Researcher: The target is an LprI family lysozyme inhibitor protein from Aliarcobacter, possibly a single domain of it: MNRNILILGFTFLIATSSYALDCENAMDTYSLKECAKIDYDKADKKLNKTYKQVMSLLDDEGKELLKKSQRAWITFRDLNAEFQSDSMRGGTGQGLIYTSILTEMTIEREKELSIKLNQ

The starting binder is a nanobody: QVQLVESGGGLVQAGGSLRLSCAASGFGLIIIYSRWYRQAPGKEREWVAAIFAFTRTTYYADSVKGRFTISRDNAKNTVYLQMNSLKPEDTAVYYCNVLALVNPSSFQEYWGQGTQVTVSA

In silico complex, binder last:
Amino acid sequence: MNRNILILGFTFLIATSSYALDCENAMDTYSLKECAKIDYDKADKKLNKTYKQVMSLLDDEGKELLKKSQRAWITFRDLNAEFQSDSMRGGTGQGLIYTSILTEMTIEREKELSIKLNQ
Amino acid sequence: QVQLVESGGGLVQAGGSLRLSCAASGFGLIIIYSRWYRQAPGKEREWVAAIFAFTRTTYYADSVKGRFTISRDNAKNTVYLQMNSLKPEDTAVYYCNVLALVNPSSFQEYWGQGTQVTVSA
């Protein structure tokens, strides 16, 4: 049985997948977009955690206000990111700018909501 | 026409602080990434720190983590490197680097001329 073929196959796939992104030194469109998505996912996870924590502190009326404000904010976030990236319309850089704006807005929204955790 | 001008270098005693600035001018472009590199005499240029322009996500080389802070002032189109607890090993020429969108589908890398930082024992 040729064990070298199986070992190389598994090792190569795992190593290349784990090693593919270097966000500290990214210079190409694909890597920059992937790194921006990673940053977005981190910011989004943190916002969702803060949102749940704030929800747990609120009465039913407060919960409803937060739900309504968050839905409105999501709509604004997406439209603003579309507007702010429109100068790059039709180019491969548009998605990078779009995701970067989403991330910036998500970080700021989390800071806004987190104020409630200190009261 | 794009220019990057570093400033703030100089001579400082070990344990001291300096703040480097990199002012970008002539940019009608979207800056995506700002970075600092350094090169000590007889050594290869090494990466020090980076910041994504919009997310403010920062990255640091292990040798400077906890001592150096990169930041950006979008209104001034300027990136900073705050260097605290400086060591003689930090002595180098420090270079600003910017990655910018020059059109909807094209990135361009720009370099500054460098600024000398000397840390005396």

How does it sit?

Modeller: Every structure and binding outcome here is computed, not measured. With each chain numbered sequentially, the binder's CDR3 covers a largely hydrophobic surface formed by target Met27, Leu32, Met88, Leu96 and Ile97. CDR2 lies against helices bearing Asp39, Ser100 and Ile101, while CDR1 hydrogen-bonds to the target's backbone at Cys23 and Ala26.

Researcher: What happens with Tyr33Phe in CDR1 and Thr57Val in CDR2?

Modeller: This mutant is expected to reduce affinity. Binder Tyr33 hydrogen-bonded to the backbone of target Cys23, and Thr57 to Asp39. Each substitution removes a hydroxyl, so lost polar bonding is a plausible cause, though the mutant cannot be placed reliably.

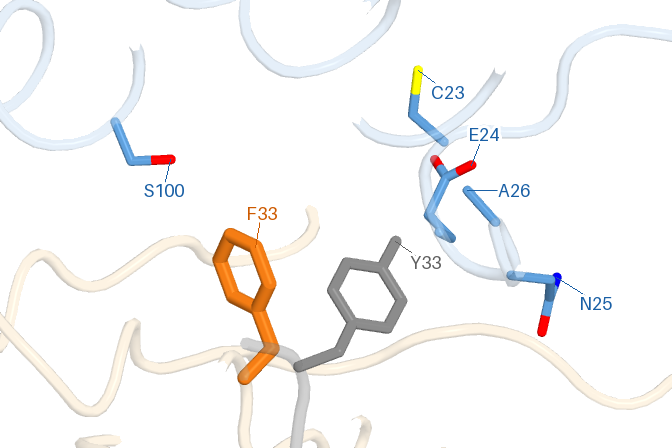
Tyr33Phe near target Cys23, Glu24 and Ala26, with the old side chain gray, the new one orange and target residues blue. Each close-up shows one of several predicted models, with close polar atoms joined by dashes; the text follows the consensus of the predictions, so the two can differ.

Researcher: And Thr55Gly in CDR2 with Leu99Gly in CDR3?

Modeller: The pair is expected to reduce affinity. Thr55 rested against target Asp39 and Thr103, and Leu99 against Met27 and Leu32. No dependable pose emerges, but glycine would leave gaps and loosen both loops.

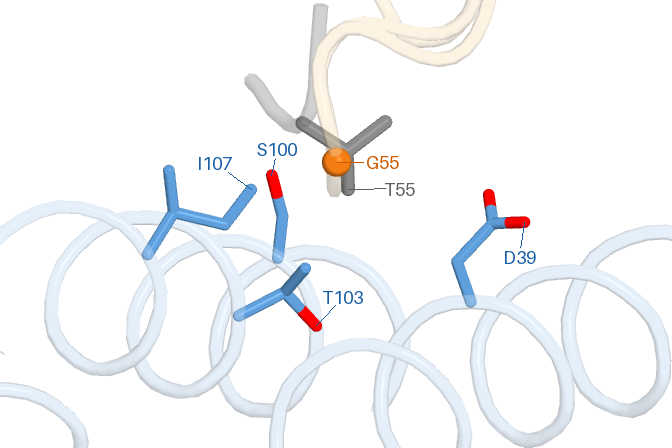
Thr55Gly with target Asp39, Ser100, Thr103 and Ile107.

Researcher: What about Asn103Ile and Phe107Gly, both in CDR3?

Modeller: A reduction in affinity is expected. Asn103 only grazed target Met88, whereas Phe107 covered Thr29, Leu32 and Leu96. Losing that ring seems the likelier cause, though the substitutions come together and the resulting pose is uncertain.

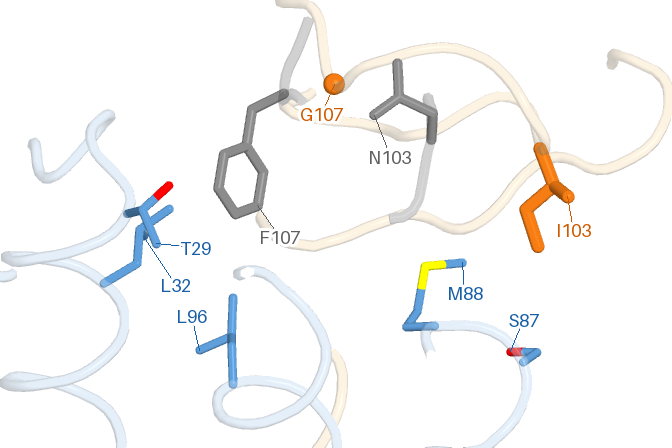
Phe107Gly and Asn103Ile laid onto the earlier design's pose, near target Leu32, Met88 and Leu96.

Researcher: How does Tyr59Pro in CDR2 fare with Leu101Val in CDR3?

Modeller: They are expected to reduce affinity. Tyr59 lay against target Cys23 and Glu24, and Leu101 among Met88, Gly93 and Ile97. Proline may distort the backbone and valine has less reach, but there is no trustworthy pose to check this against.

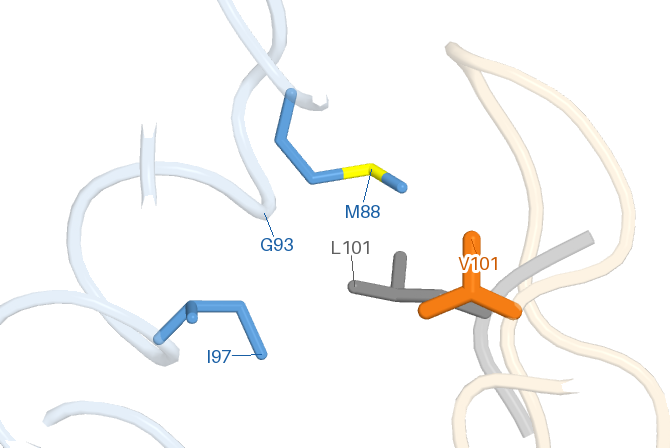
Leu101Val laid onto the earlier design's pose, with target Met88, Gly93 and Ile97.

Researcher: Suppose it is Leu101Trp, with Ile32Tyr in CDR1?

Modeller: Affinity is expected to stay about the same, so the starting design remains the best so far. Ile32 touched target Leu96, next to the patch under Leu101. The surface may tolerate larger rings, or the effects may cancel; their placement is unresolved.

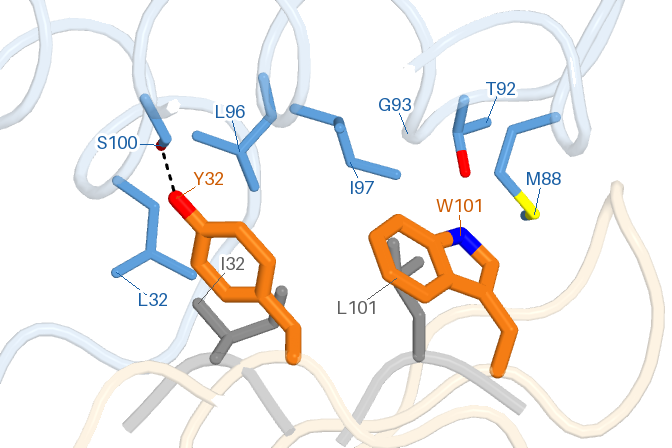
Leu101Trp and Ile32Tyr near target Met88, Gly93, Leu96 and Ile97.

Researcher: And Ile32Leu with Ala50Gly in CDR2?

Modeller: Little change in affinity is expected, and neither is kept. Leucine preserves the hydrophobic bulk that met target Leu96, and Ala50 had only brushed Glu24. That would fit a neutral result, although the pose is doubtful.

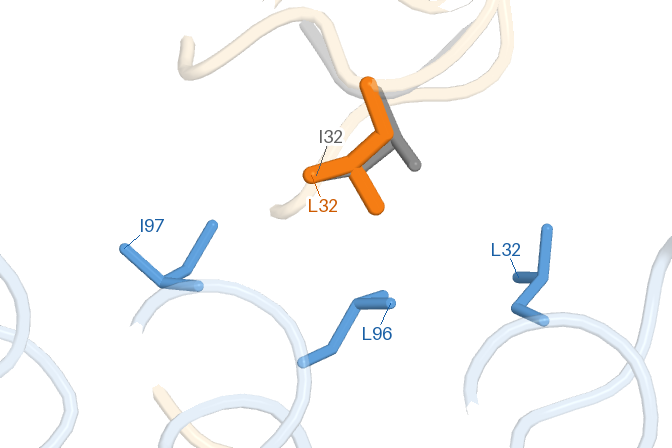
Ile32Leu with target Leu32, Leu96 and Ile97.

Researcher: What does Tyr33His do alone?

Modeller: It is expected to enhance affinity greatly, and becomes the best design so far. Where tyrosine bonded to the backbone of target Cys23, histidine bonds to that of Ala26. Binder Arg35 loses its own bond to Ala26, and Phe52 gains contact with Cys23. A shorter ring that can still hydrogen-bond, as phenylalanine cannot, seems to suit this loop.

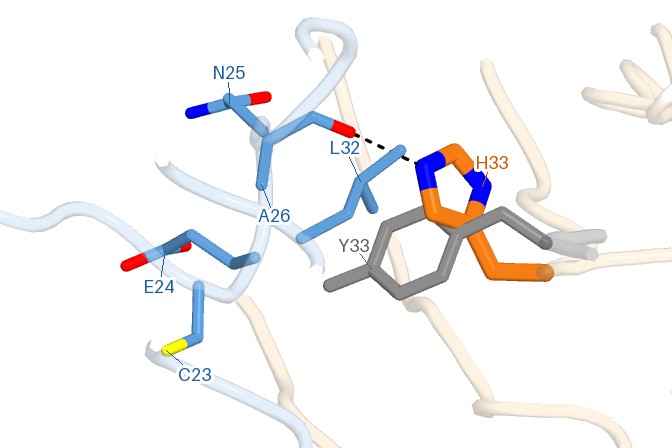
Tyr33His beside target Cys23, Glu24, Asn25 and Ala26.

Researcher: On that background, what about Phe54Leu in CDR2 and Pro104Tyr in CDR3?

Modeller: Together they are expected to reduce affinity sharply. Phe54 covered target Ile97, Ser100 and Ile101. Pro104 sat against Met88, its backbone hydrogen-bonding with those of Thr92 and Gly93. The mutant has no settled pose, but leucine offers less surface, and losing proline may relax the loop shape behind that pairing.

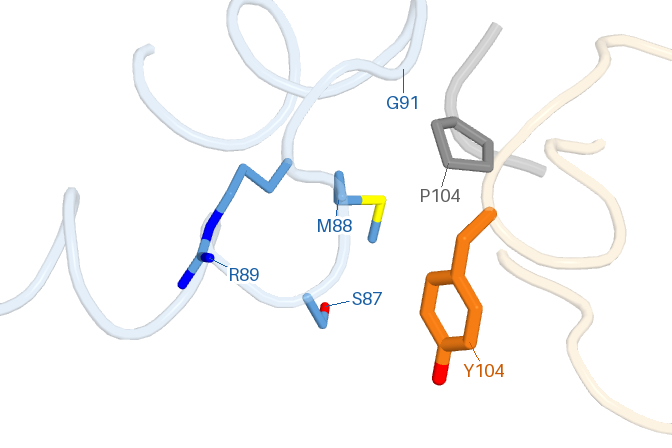
Pro104Tyr with target Ser87, Met88, Arg89 and Gly91.

Researcher: And Pro104Phe with Arg35Tyr in CDR1?

Modeller: A large reduction in affinity is expected. Arg35 was only lightly touching target Glu24, Asn25 and Met27, while Pro104 made the backbone pairing. The new contacts are uncertain. Both mutants with an aromatic at 104 suffer, which casts suspicion on that change without isolating it.

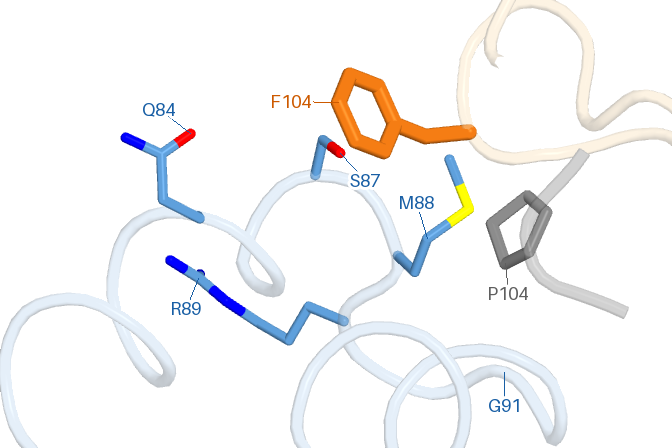
Pro104Phe laid onto the earlier design's pose, near target Ser87, Met88 and Arg89.

Researcher: How about Thr57Val with Phe107Tyr?

Modeller: This combination is expected to reduce affinity substantially. Valine cannot keep threonine's hydrogen bond to target Asp39, and tyrosine brings a hydroxyl to the ring lying against Leu32 and Leu96. Either mismatch could matter, and no convincing arrangement is predicted.

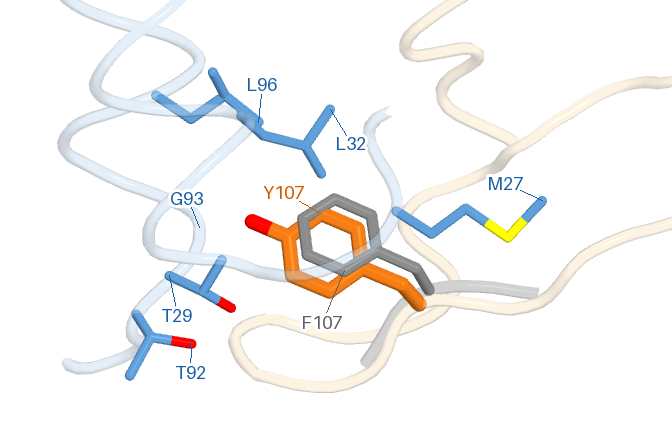
Phe107Tyr with target Thr29, Leu32 and Leu96.

Researcher: What comes of Leu101Ala and Ser105Met in CDR3?

Modeller: They are expected to reduce affinity markedly. Alanine would give up much of leucine's contact with target Met88, Gly93 and Ile97, and methionine lacks the hydroxyl of Ser105, which bonded to the Thr92 backbone. With the pose undetermined, these remain inferences.

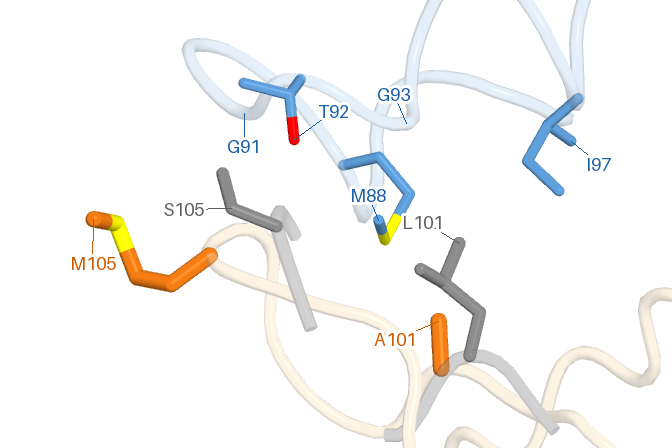
Leu101Ala and Ser105Met near target Met88, Thr92, Gly93 and Ile97.

Researcher: What of Phe52Gln and Thr55Ser in CDR2?

Modeller: This mutant is expected to enhance affinity, and both substitutions join His33 in the best design so far. Phe52 simply touched target Cys23, whereas glutamine hydrogen-bonds to its backbone. Ser55 keeps threonine's bond and contact with Asp39 but leaves Thr103. Binder Ile32 also loses target Leu32, and Phe54 loses Ile97. The new backbone bond may outweigh those losses, though neither substitution is seen alone.

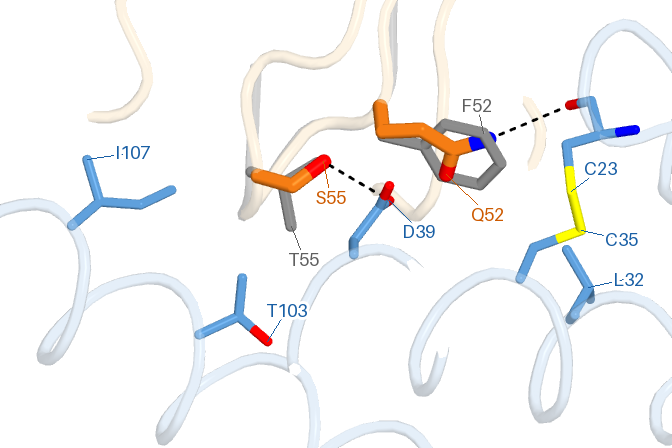
Thr55Ser and Phe52Gln with target Cys23, Cys35, Asp39 and Thr103.

Researcher: And Ile32Asp with Phe107His?

Modeller: Expect them to reduce affinity considerably. Both original side chains touched target Leu96, and Phe107 also met Thr29 and Leu32. The mutant's position is unclear, but burying a charge and a polar ring against leucines would probably be costly.

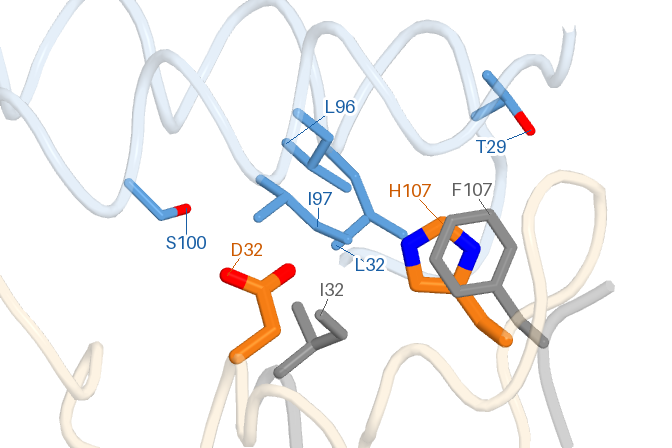
Phe107His and Ile32Asp near target Thr29, Leu32 and Leu96.

Researcher: What happens with Gln52Arg and Leu99Trp?

Modeller: They are expected to enhance affinity, and both carry forward into the best design so far. Arg52 keeps the bond to the backbone of target Cys23 and adds a salt bridge with Asp39. Trp99 gives up leucine's contact with Leu32, but stays against Met27 and hydrogen-bonds to its backbone.

Elsewhere, binder Ile32 regains target Leu32 and Arg35 bonds to the Glu24 backbone. Thr57 loses its bond to Asp39, Tyr59 leaves Cys23, and Glu109 leaves Met27. Both new side chains plausibly help by combining reach with hydrogen-bond donors, but their shares cannot be separated.

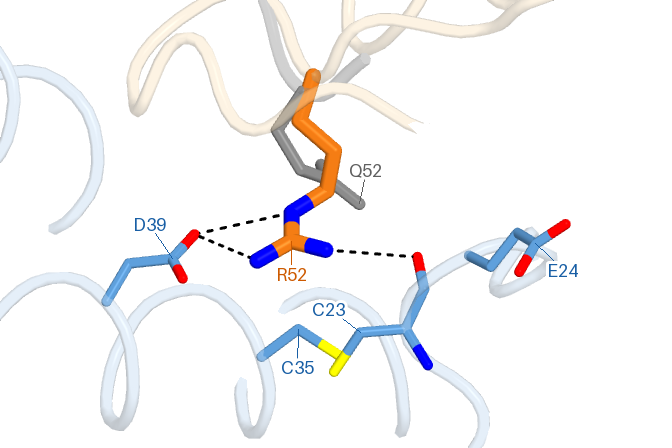
Gln52Arg with target Cys23, Glu24, Cys35 and Asp39.

Researcher: How do Phe54Ile and Phe107Val fare?

Modeller: A steep reduction in affinity is expected. Ile54 keeps target Ser100 and Ile101 but trades Glu104 for Ile97. Val107 only skims Met27, Thr29 and Leu32, losing Leu96. Binder His33 and Ser55 lose their bonds to Ala26 and Asp39, and Ile32 leaves target Leu32. New contacts with Asn25 and Thr103 apparently fail to compensate.

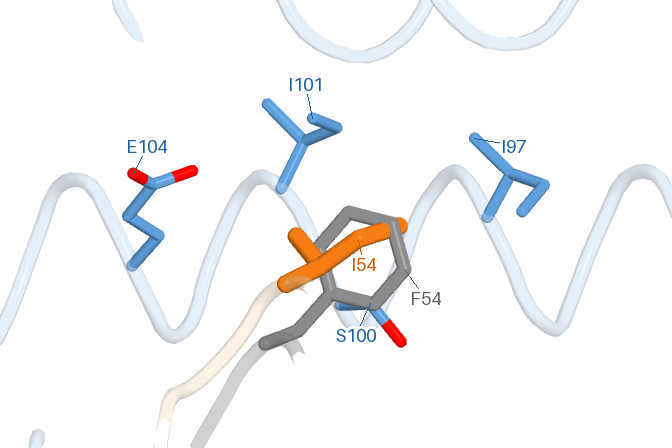
Phe54Ile with target Ile97, Ser100, Ile101 and Glu104, in the mutant carrying Phe107Val.

Researcher: And Phe54Ile with Trp99Leu?

Modeller: This is expected to reduce affinity strongly. Ile54 makes the same trade, while Leu99 regains target Leu32 but lacks the backbone bond to Met27. Binder Tyr37 and Tyr59 gain bonds to Asn25 and Asp39, yet His33, Ser55 and Ile32 suffer the same losses as before. That shared pattern suggests the ring at 54 helps seat the whole interface, although Phe54Ile never appears alone.

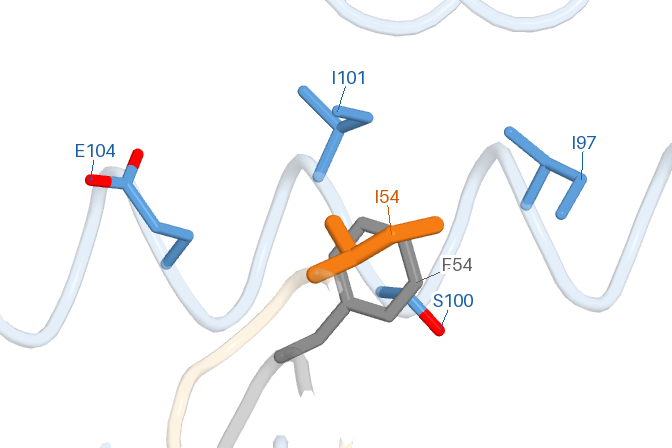
Phe54Ile with target Ile97, Ser100, Ile101 and Glu104, in the mutant carrying Trp99Leu.

Researcher: What about Ser105Asp by itself?

Modeller: It is expected to reduce affinity greatly. Aspartate still hydrogen-bonds to the backbone of target Thr92 and adds contact with Gly91, so the contacts do not explain the drop. Partly burying a charge against this loop is one possible cost.

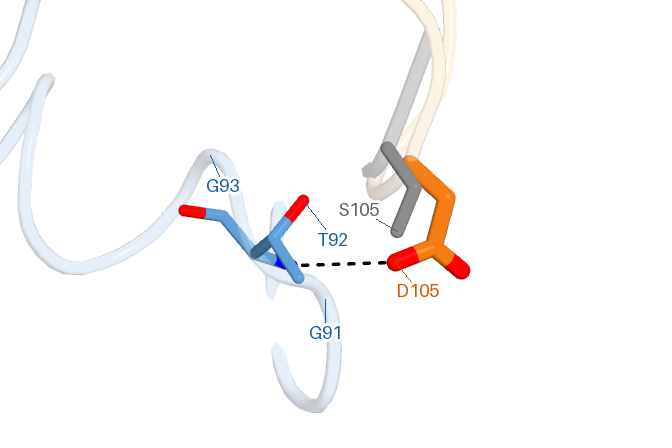
Ser105Asp with target Gly91, Thr92 and Gly93.

Researcher: Which design comes out best overall?

Modeller: The one carrying Tyr33His, Phe52Arg, Thr55Ser and Leu99Trp. Its interface is confidently modelled, and it is expected to enhance affinity greatly over the start.

Its sequence is: QVQLVESGGGLVQAGGSLRLSCAASGFGLIIIHSRWYRQAPGKEREWVAAIRAFSRTTYYADSVKGRFTISRDNAKNTVYLQMNSLKPEDTAVYYCNVWALVNPSSFQEYWGQGTQVTVSA

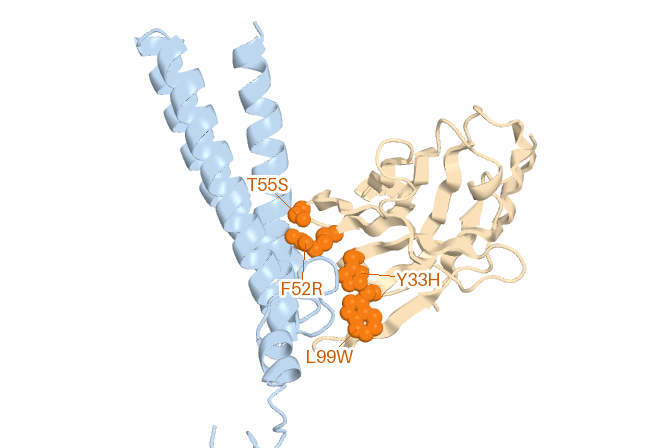
The whole final complex, with the target pale blue, the binder pale orange and side chains that differ from the start as orange spheres.

Researcher: So what does this target want from a binder?

Modeller: The predictions favor hydrogen-bonding side chains along the target's exposed backbone from Cys23 to Met27: histidine at binder position 33, arginine at 52 and tryptophan at 99. Target Asp39 is well served by that same arginine and a small hydroxyl side chain at 55.

On the hydrophobic surface, they favor phenylalanine at 54 over target Ser100 and Ile101, phenylalanine at 107 over Leu32 and Leu96, and uncharged bulk at 32 and 101. Pro104 and a neutral Ser105 suit the target loop around Thr92.

They disfavor aspartate at 105 most directly. From paired substitutions, and so less certainly, they also argue against shrinking 54, 99, 101 or 107, putting an aromatic at 104, or bringing polar or charged groups against the target's leucines.